# Changes to a nanobody against a helical face of cytochrome B

The nanobody covers a mostly helical surface of cytochrome B from Acinetobacter populi, where a largely nonpolar patch lies beside a stretch of acidic and basic side chains.

Target sequence: MMKKAFFTGIMVFNALMISNLSMAADLGEDMSILAKNYQAFNTAATTTDALQALAQMHTASLDAKQSTPMKLMDLPEDDPQIKAYQNAMDRLTTEIDEITDLVKAGKLEDAKQQGKVIEQMKSENHKLFK

Starting binder: QVQLQESGGGLVQAGGSLRLSCAASGRPVNLPRQAWFRQTPGKEREFVAAIRWLHGRPLYADSVKGRLTISRGNAKNTVSLQMNVLKPDDTAVYYCAADEDGFSDHYDYWGQGTQVTVSS

Folding the sequences together gives this model.
């Protein structure tokens, strides 16, 4: 009894083929990442740690812009409230970048002082869009 | 292989002006942030100014505010530093720096430096 064995070449595709697909977190996850890393930034003792926290905040703010708050889910994309939300996320991203520039200039103390504006932004955004 | 090259340094009298330029060459690269540093002998390199391409609000060291202006050049990855009302304390080697990441605690690329000398 002879069984014919067929050797089928299986191409194992590298899982990295999908590495460029960005998985956006939902808005709640983005806000959690922002809050966690804002606290990490405030307590950072080194520029390296501060910049790592700011990088996470930057990514989360970009992801948050791509999300829609639950309060606004039934509105059309061109509604003024949707635009206001997106503009608020753009302002948050810009503020994170300005704080990052201070850290990279060797001004960590000034960066922490300016970072207090982010706390105010979070409070205002929560009132408007939650 | 990205190279930064400074130009525009030289000798100038106190109260005078110079304009430094920095251009990137080599492989194509996106440089979201470019900066100027300066160094005098025996001292650590100090920050002077930085600018981002996505938004235009520059950052300055306190010692140069109101006298030095960083701006984007006409060509991609080119920045300039307009230096007005120069003082002898501004005498230094000026370095251009850039990074691709934006969040590293160092700059990826540095120029070779251009000497600025301000005589009294």
């Amino acid at each position: 009894m002879m069984k014919k064995a067929f050797f089928t070449g299986i191409m194992v595709f590298n899982a990295l083929m999908i590495s460029n697909l960005s998985m956006a977190a939902d808005l709640g996850e983005d806000m959690s990442i922002l809050a966690k890393n804002y606290q990490a930034f405030n307590t950072a003792a080194t520029t390296t740690d501060a910049l790592q926290a700011l990088a996470q905040m930057h990514t989360a703010s970009l992801d948050a812009k791509q999300s829609t708050p639950m309060k606004l889910m039934d509105l059309p994309e061109d509604d003024p409230q949707i635009k206001a939300y997106q503009n608020a996320m753009d302002r948050l991203t810009t503020e994170i970048d300005e704080i990052t520039d201070l850290v990279k200039a060797g001004k960590l103390e000034d960066a922490k002082q300016q970072g207090k504006v982010i706390e105010q932004m979070k409070s205002e955004n929560h009132k408007l869009f939650k | 292989q990205v190279q930064l090259q400074e130009s525009g340094g030289g000798l100038v009298q106190a109260g005078g002006s110079l304009r430094l330029s920095c251009a990137a060459s080599g492989r194509p690269v996106n440089l979201p942030r470019q900066a100027w540093f300066r160094q005098t002998p025996g001292k650590e390199r100090e920050f002077v100014a930085a600018i981002r391409w996505l938004h235009g609000r520059p950052l300055y060291a306190d010692s140069v505010k109101g006298r030095l202006t960083i701006s984007r050049g006409n060509a991609k990855n080119t920045v300039s530093l307009q230096m007005n009302v120069l003082k002898p304390d501004d005498t230094a080697v000026y370095y251009c720096a850039a990074d691709e990441d934006g969040f590293s605690d160092h700059y990826d690329y540095w120029g070779q430096g251009t000497q600025v000398t301000v005589s009294s």

Residues are numbered sequentially along each chain, not by an antibody scheme. All structures and shifts in binding are computed, and none has been checked by measurement. Each step alters the parent, meaning the best design so far.

## Step 1: leucine 59 to phenylalanine, serine 104 to glutamate

With these changes, the binder is expected to bind far less tightly. In the parent, Leu59 of CDR2 rests against target Asp101 and Leu102, and Ser104 of CDR3 makes a backbone hydrogen bond to target Lys104. The variant cannot be placed reliably, so the effects of the larger ring and the new charge are unresolved. The starting design remains the parent.

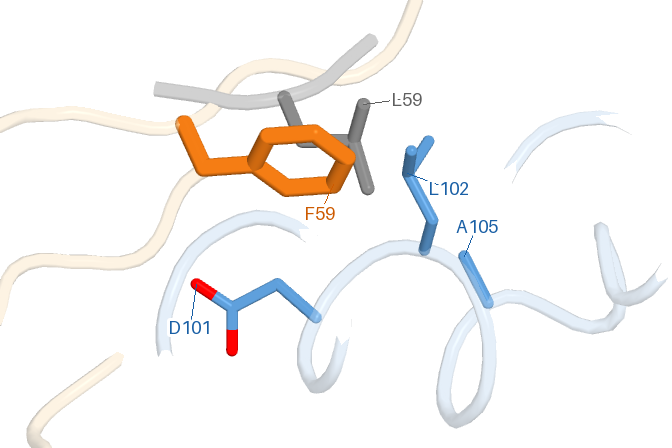
Leucine 59 to phenylalanine, with the old side chain gray, the new one orange, and target Asp101, Leu102 and Ala105 blue. Each close-up shows one of several predicted models, with close polar atoms joined by dashes; a bond that most other predictions lack is treated as absent in the text.

## Step 2: arginine 57 to lysine, leucine 59 to serine

Once these CDR2 changes are made, the predicted interaction is severely undermined. The parent's Arg57 only grazes target Glu98, while its Leu59 lies against target Asp101 and Leu102. Serine may offer too little nonpolar surface there, but no dependable complex emerges to show this. Neither change is kept.

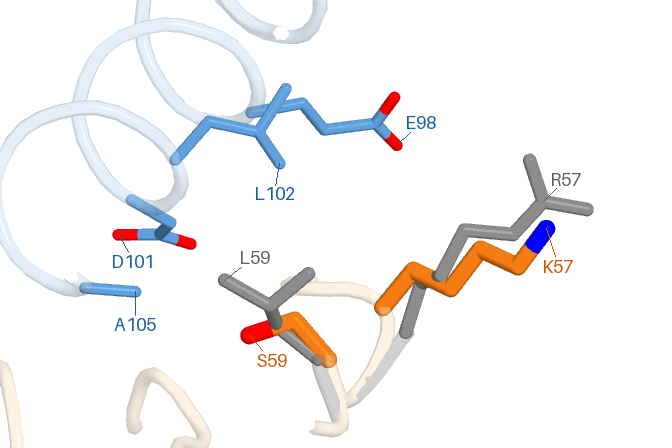
Leucine 59 to serine and arginine 57 to lysine, overlaid on the parent near target Glu98, Asp101 and Leu102.

## Step 3: leucine 59 to tyrosine, phenylalanine 103 to tyrosine

According to the prediction, this variant binds far worse than the parent, which stays. Binder Phe103, in CDR3, normally nestles among target Leu54, Ala55, His58 and Thr100. A hydroxyl may suit that patch poorly, or a ring at binder position 59 may crowd the interface. The variant's placement is too uncertain to decide.

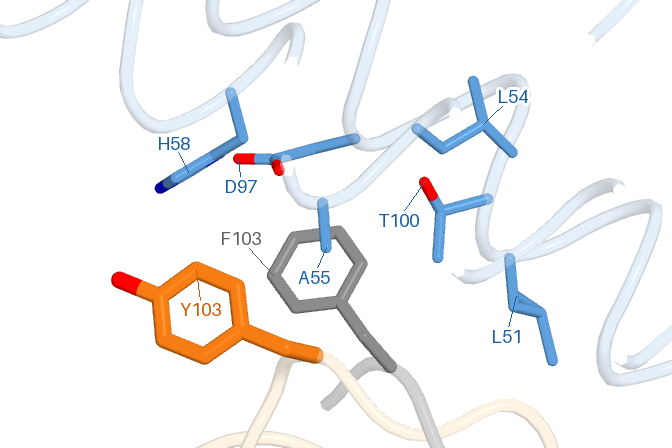
Phenylalanine 103 to tyrosine, overlaid on the parent near target Leu54, Ala55, His58 and Thr100.

## Step 4: arginine 52 to leucine, phenylalanine 103 to glutamate

When both changes are present, the binder's hold is predicted to loosen sharply, and the parent stands. Leucine cannot reproduce the salt bridge from CDR2 Arg52 to target Asp101, and glutamate puts a charge where the binder's ring meets nonpolar side chains. Either could be costly, though the variant has no clear binding position to inspect.

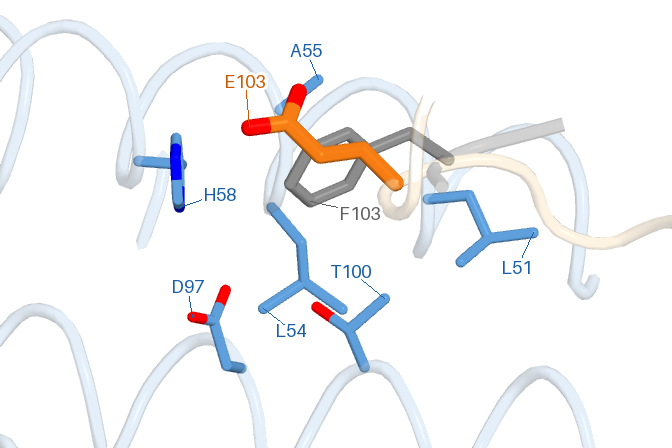
Phenylalanine 103 to glutamate, overlaid on the parent near target Leu54, Ala55 and His58.

## Step 5: aspartate 99 to glutamate, phenylalanine 103 to asparagine, histidine 106 to aspartate

If CDR3 is changed in this way, the binder is expected to bind much less strongly. The parent's Asp99 forms a salt bridge with target Lys104, which its His106 only brushes. The changes lengthen that acid, add another and remove the Phe103 ring. Without a trustworthy complex their effects remain unclear, and all are dropped.

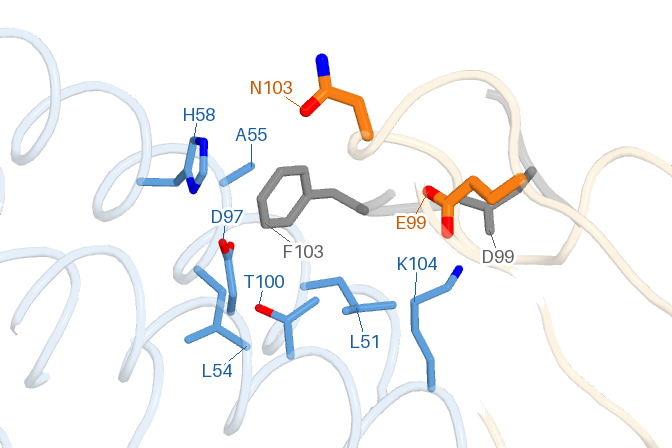
Phenylalanine 103 to asparagine and aspartate 99 to glutamate, overlaid on the parent near target Leu54, His58 and Lys104.

## Step 6: leucine 59 to valine

The binder bearing valine 59 is predicted to stick better than the parent. Valine still packs against target Asp101 but no longer against Leu102, and binder Arg33 stops packing against target Asp101. These losses do not explain the gain, although a shorter branched side chain may fit with less strain. This variant becomes the parent.

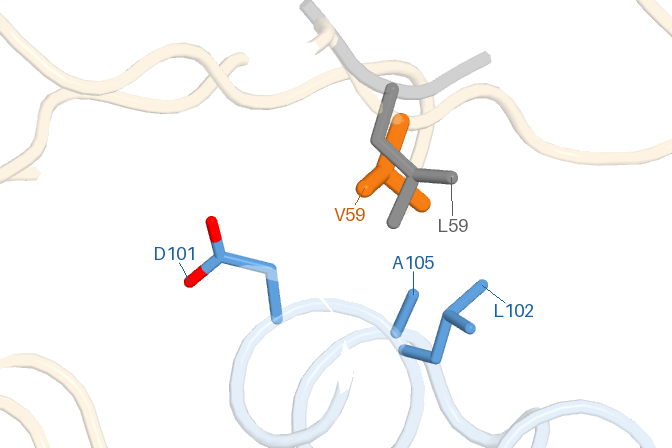
Leucine 59 to valine beside target Asp101, Leu102 and Ala105.

## Step 7: histidine 55 to threonine, valine 59 to leucine, glycine 102 to tyrosine

With these changes, the binder is expected to bind far less tightly, so the parent is retained. Its His55, in CDR2, touches target Thr94 and hydrogen-bonds to Asp97, while its Gly102, in CDR3, skims target Thr100 and Lys104. Tyrosine may be too large for that space, and leucine reverses the preceding change. The new contacts cannot be established.

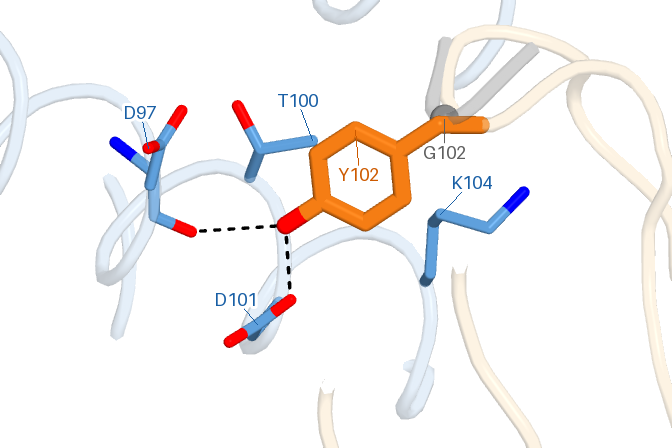
Glycine 102 to tyrosine beside target Asp97, Thr100, Asp101 and Lys104.

## Step 8: proline 32 to tyrosine, serine 104 to arginine

Once these changes are made, the modelled interaction is strengthened. In CDR1, Pro32 has no stable contact, whereas Tyr32 hydrogen-bonds to target Asp97. Binder Arg104 keeps serine's backbone hydrogen bond to target Lys104. Elsewhere, binder Asp105 gains packing against target Thr48, and binder His55 loses its contact with target Thr94. The new hydrogen bond may help, but neither change is tested alone. Both carry forward.

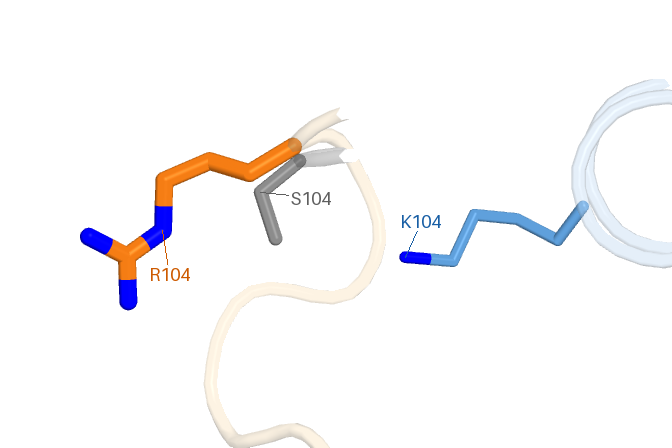
Serine 104 to arginine in the binder, beside target Lys104.

## Step 9: arginine 52 to glutamine, valine 59 to threonine, phenylalanine 103 to isoleucine

According to the prediction, this variant binds far worse than the parent, and it is set aside. The parent's Arg52 forms salt bridges with target Asp97 and Asp101, which neutral glutamine cannot do. Threonine adds polarity where binder Val59 packs, and isoleucine lacks the flat face of Phe103. Any of these may contribute, and no bound arrangement is well defined.

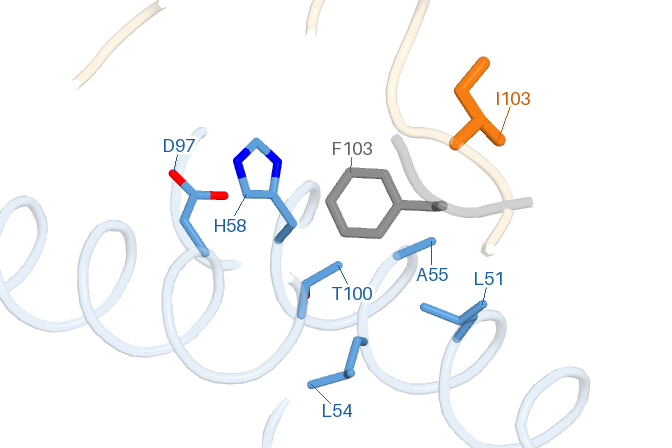
Phenylalanine 103 to isoleucine, overlaid on the parent near target Leu54, Ala55 and His58.

## Step 10: arginine 33 to leucine, glutamate 100 to serine

When this pair is present, the binder's hold is predicted to loosen. In CDR1, Leu33 still packs against target Lys104 and removes a positive charge beside it, but loses arginine's salt bridge to target Asp101. CDR3 position 100 has no lasting contact before or after.

Binder His55 gains contacts with target Thr94 and Asp97, while binder Tyr32 and Arg52 lose their polar bonds to Asp97 and binder Asp105 stops packing against target Thr48. The lost salt bridges plausibly outweigh the relieved repulsion. The parent stays.

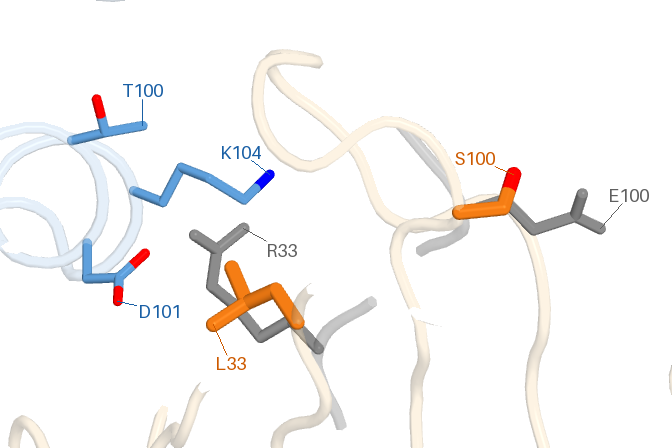
Arginine 33 to leucine and glutamate 100 to serine beside target Thr100, Asp101 and Lys104.

## Step 11: aspartate 99 to asparagine

If aspartate 99 is changed to asparagine, the binder is expected to bind much less strongly. Asparagine is similar in size but lacks the charge that pairs with target Lys104. Although the variant cannot be positioned with confidence, this isolated change suggests that the salt bridge matters. Asp99 is retained.

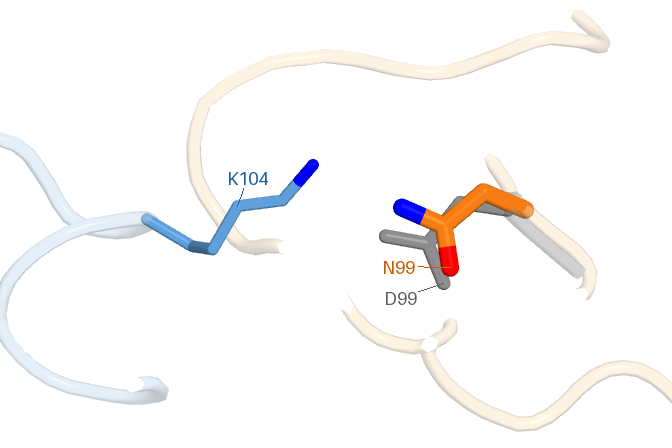
Aspartate 99 to asparagine, overlaid on the parent near target Lys104.

## Step 12: histidine 55 to threonine, glycine 102 to threonine, aspartate 105 to proline

The binder bearing these changes is predicted to stick better than the parent, and replaces it. Binder position 55 has no stable contact either way. In CDR3, Thr102 packs against target Thr100, which glycine hardly reaches. Pro105 keeps aspartate's contact with target Leu51 but gives up hydrogen bonds and packing with Thr47 and Thr48.

Binder Arg57 gains packing against target Glu98 and a salt bridge to Asp101. Meanwhile, binder Tyr32 and Arg52 release target Asp97, and binder Asp62 nears the similarly charged target Asp110. Closer packing and a stiffer loop may offset these costs, but no single change can be credited.

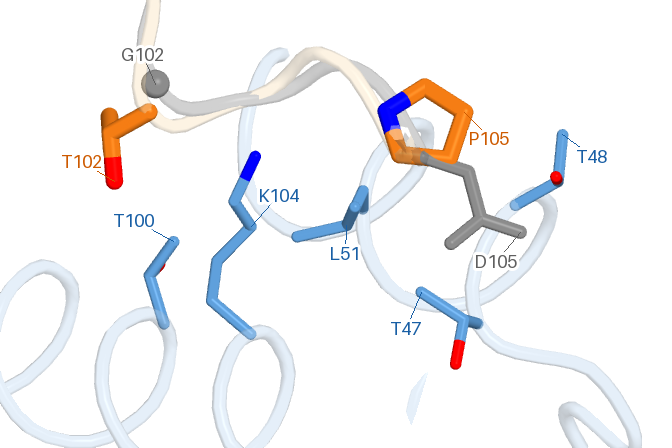
Aspartate 105 to proline and glycine 102 to threonine beside target Thr47, Thr48, Leu51 and Thr100.

## Step 13: phenylalanine 103 to tyrosine

With this change alone, the binder is expected to bind far less tightly. The ring still meets target Leu54, Ala55, His58 and Thr100, and binder Arg52 regains its salt bridge to target Asp97. However, binder Thr102 loses its packing against target Thr100, and binder Tyr107 its hydrogen bond to the backbone of target Lys104. Accommodating the hydroxyl may displace the surrounding loop. The parent keeps Phe103.

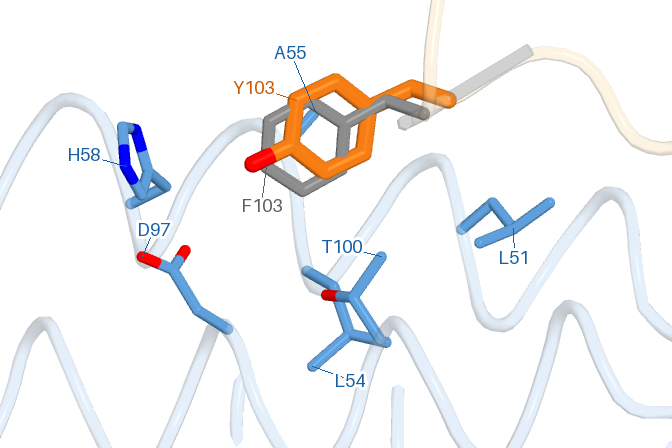
Phenylalanine 103 to tyrosine beside target Leu54, Ala55, His58 and Thr100.

## Step 14: aspartate 99 to glutamate, phenylalanine 103 to glutamine, arginine 104 to tyrosine

Once these CDR3 changes are made, the computed interaction is greatly undermined, and none is kept. The parent engages target Lys104 through the Asp99 salt bridge and a backbone hydrogen bond at Arg104. Altering both while replacing the Phe103 ring with a polar amide may disturb charged and nonpolar contacts together, though no reliable complex confirms it.

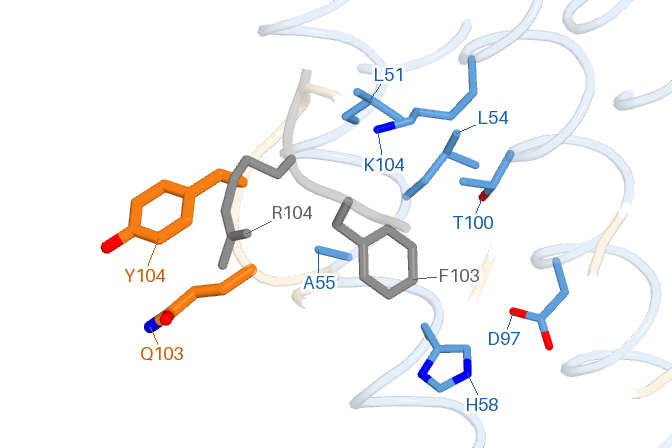
Phenylalanine 103 to glutamine and arginine 104 to tyrosine, overlaid on the parent near target Leu54, His58 and Lys104.

## Step 15: arginine 52 to threonine, arginine 57 to leucine, arginine 104 to tyrosine

According to the prediction, this variant binds far worse than the parent, which stands. Binder Arg52 and Arg57 form salt bridges with target Asp101, and Arg57 also with Glu98. Their neutral replacements cannot, which is a likely cause. Tyr104 could in principle keep the backbone hydrogen bond to target Lys104, but the variant's contacts are undetermined.

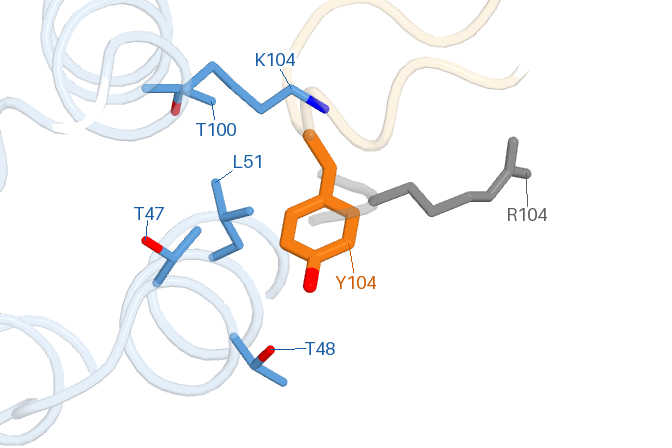
Arginine 104 to tyrosine, overlaid on the parent near target Leu51, Thr100 and Lys104.

## The resulting design and what the target favors

The best design comes from step 12 and is predicted to bind far better than the start. It carries proline 32 to tyrosine, histidine 55 to threonine, leucine 59 to valine, glycine 102 to threonine, serine 104 to arginine and aspartate 105 to proline.

Final binder: QVQLQESGGGLVQAGGSLRLSCAASGRPVNLYRQAWFRQTPGKEREFVAAIRWLTGRPVYADSVKGRLTISRGNAKNTVSLQMNVLKPDDTAVYYCAADEDTFRPHYDYWGQGTQVTVSS

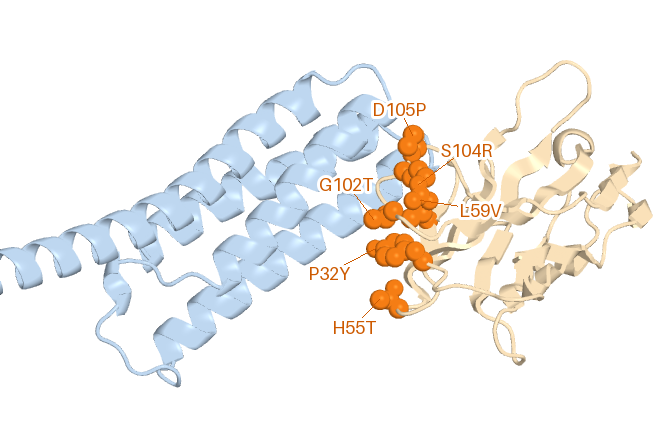
The whole final complex, with the target pale blue, the binder pale orange and the changed side chains as orange spheres.

The predictions favor phenylalanine at binder position 103, against target Leu54, Ala55, His58 and Thr100. Every variant replacing it fares far worse, although only tyrosine is tested alone. They also favor matched charges: binder Asp99 opposite target Lys104, and binder arginines at 33, 52 and 57 around target Asp101. The support for the arginines comes from combined changes. Contacts from binder Phe47, Tyr60, Asp62 and Tyr107 complete the interface but are untested.

Around this core, the predictions prefer compact valine to leucine at binder position 59. They favor Tyr32 with Arg104, and Thr55 with Thr102 and Pro105, as groups. They argue against neutralizing Asp99, stripping positive charge from the loops facing the target's acids, or adding even a hydroxyl to Phe103.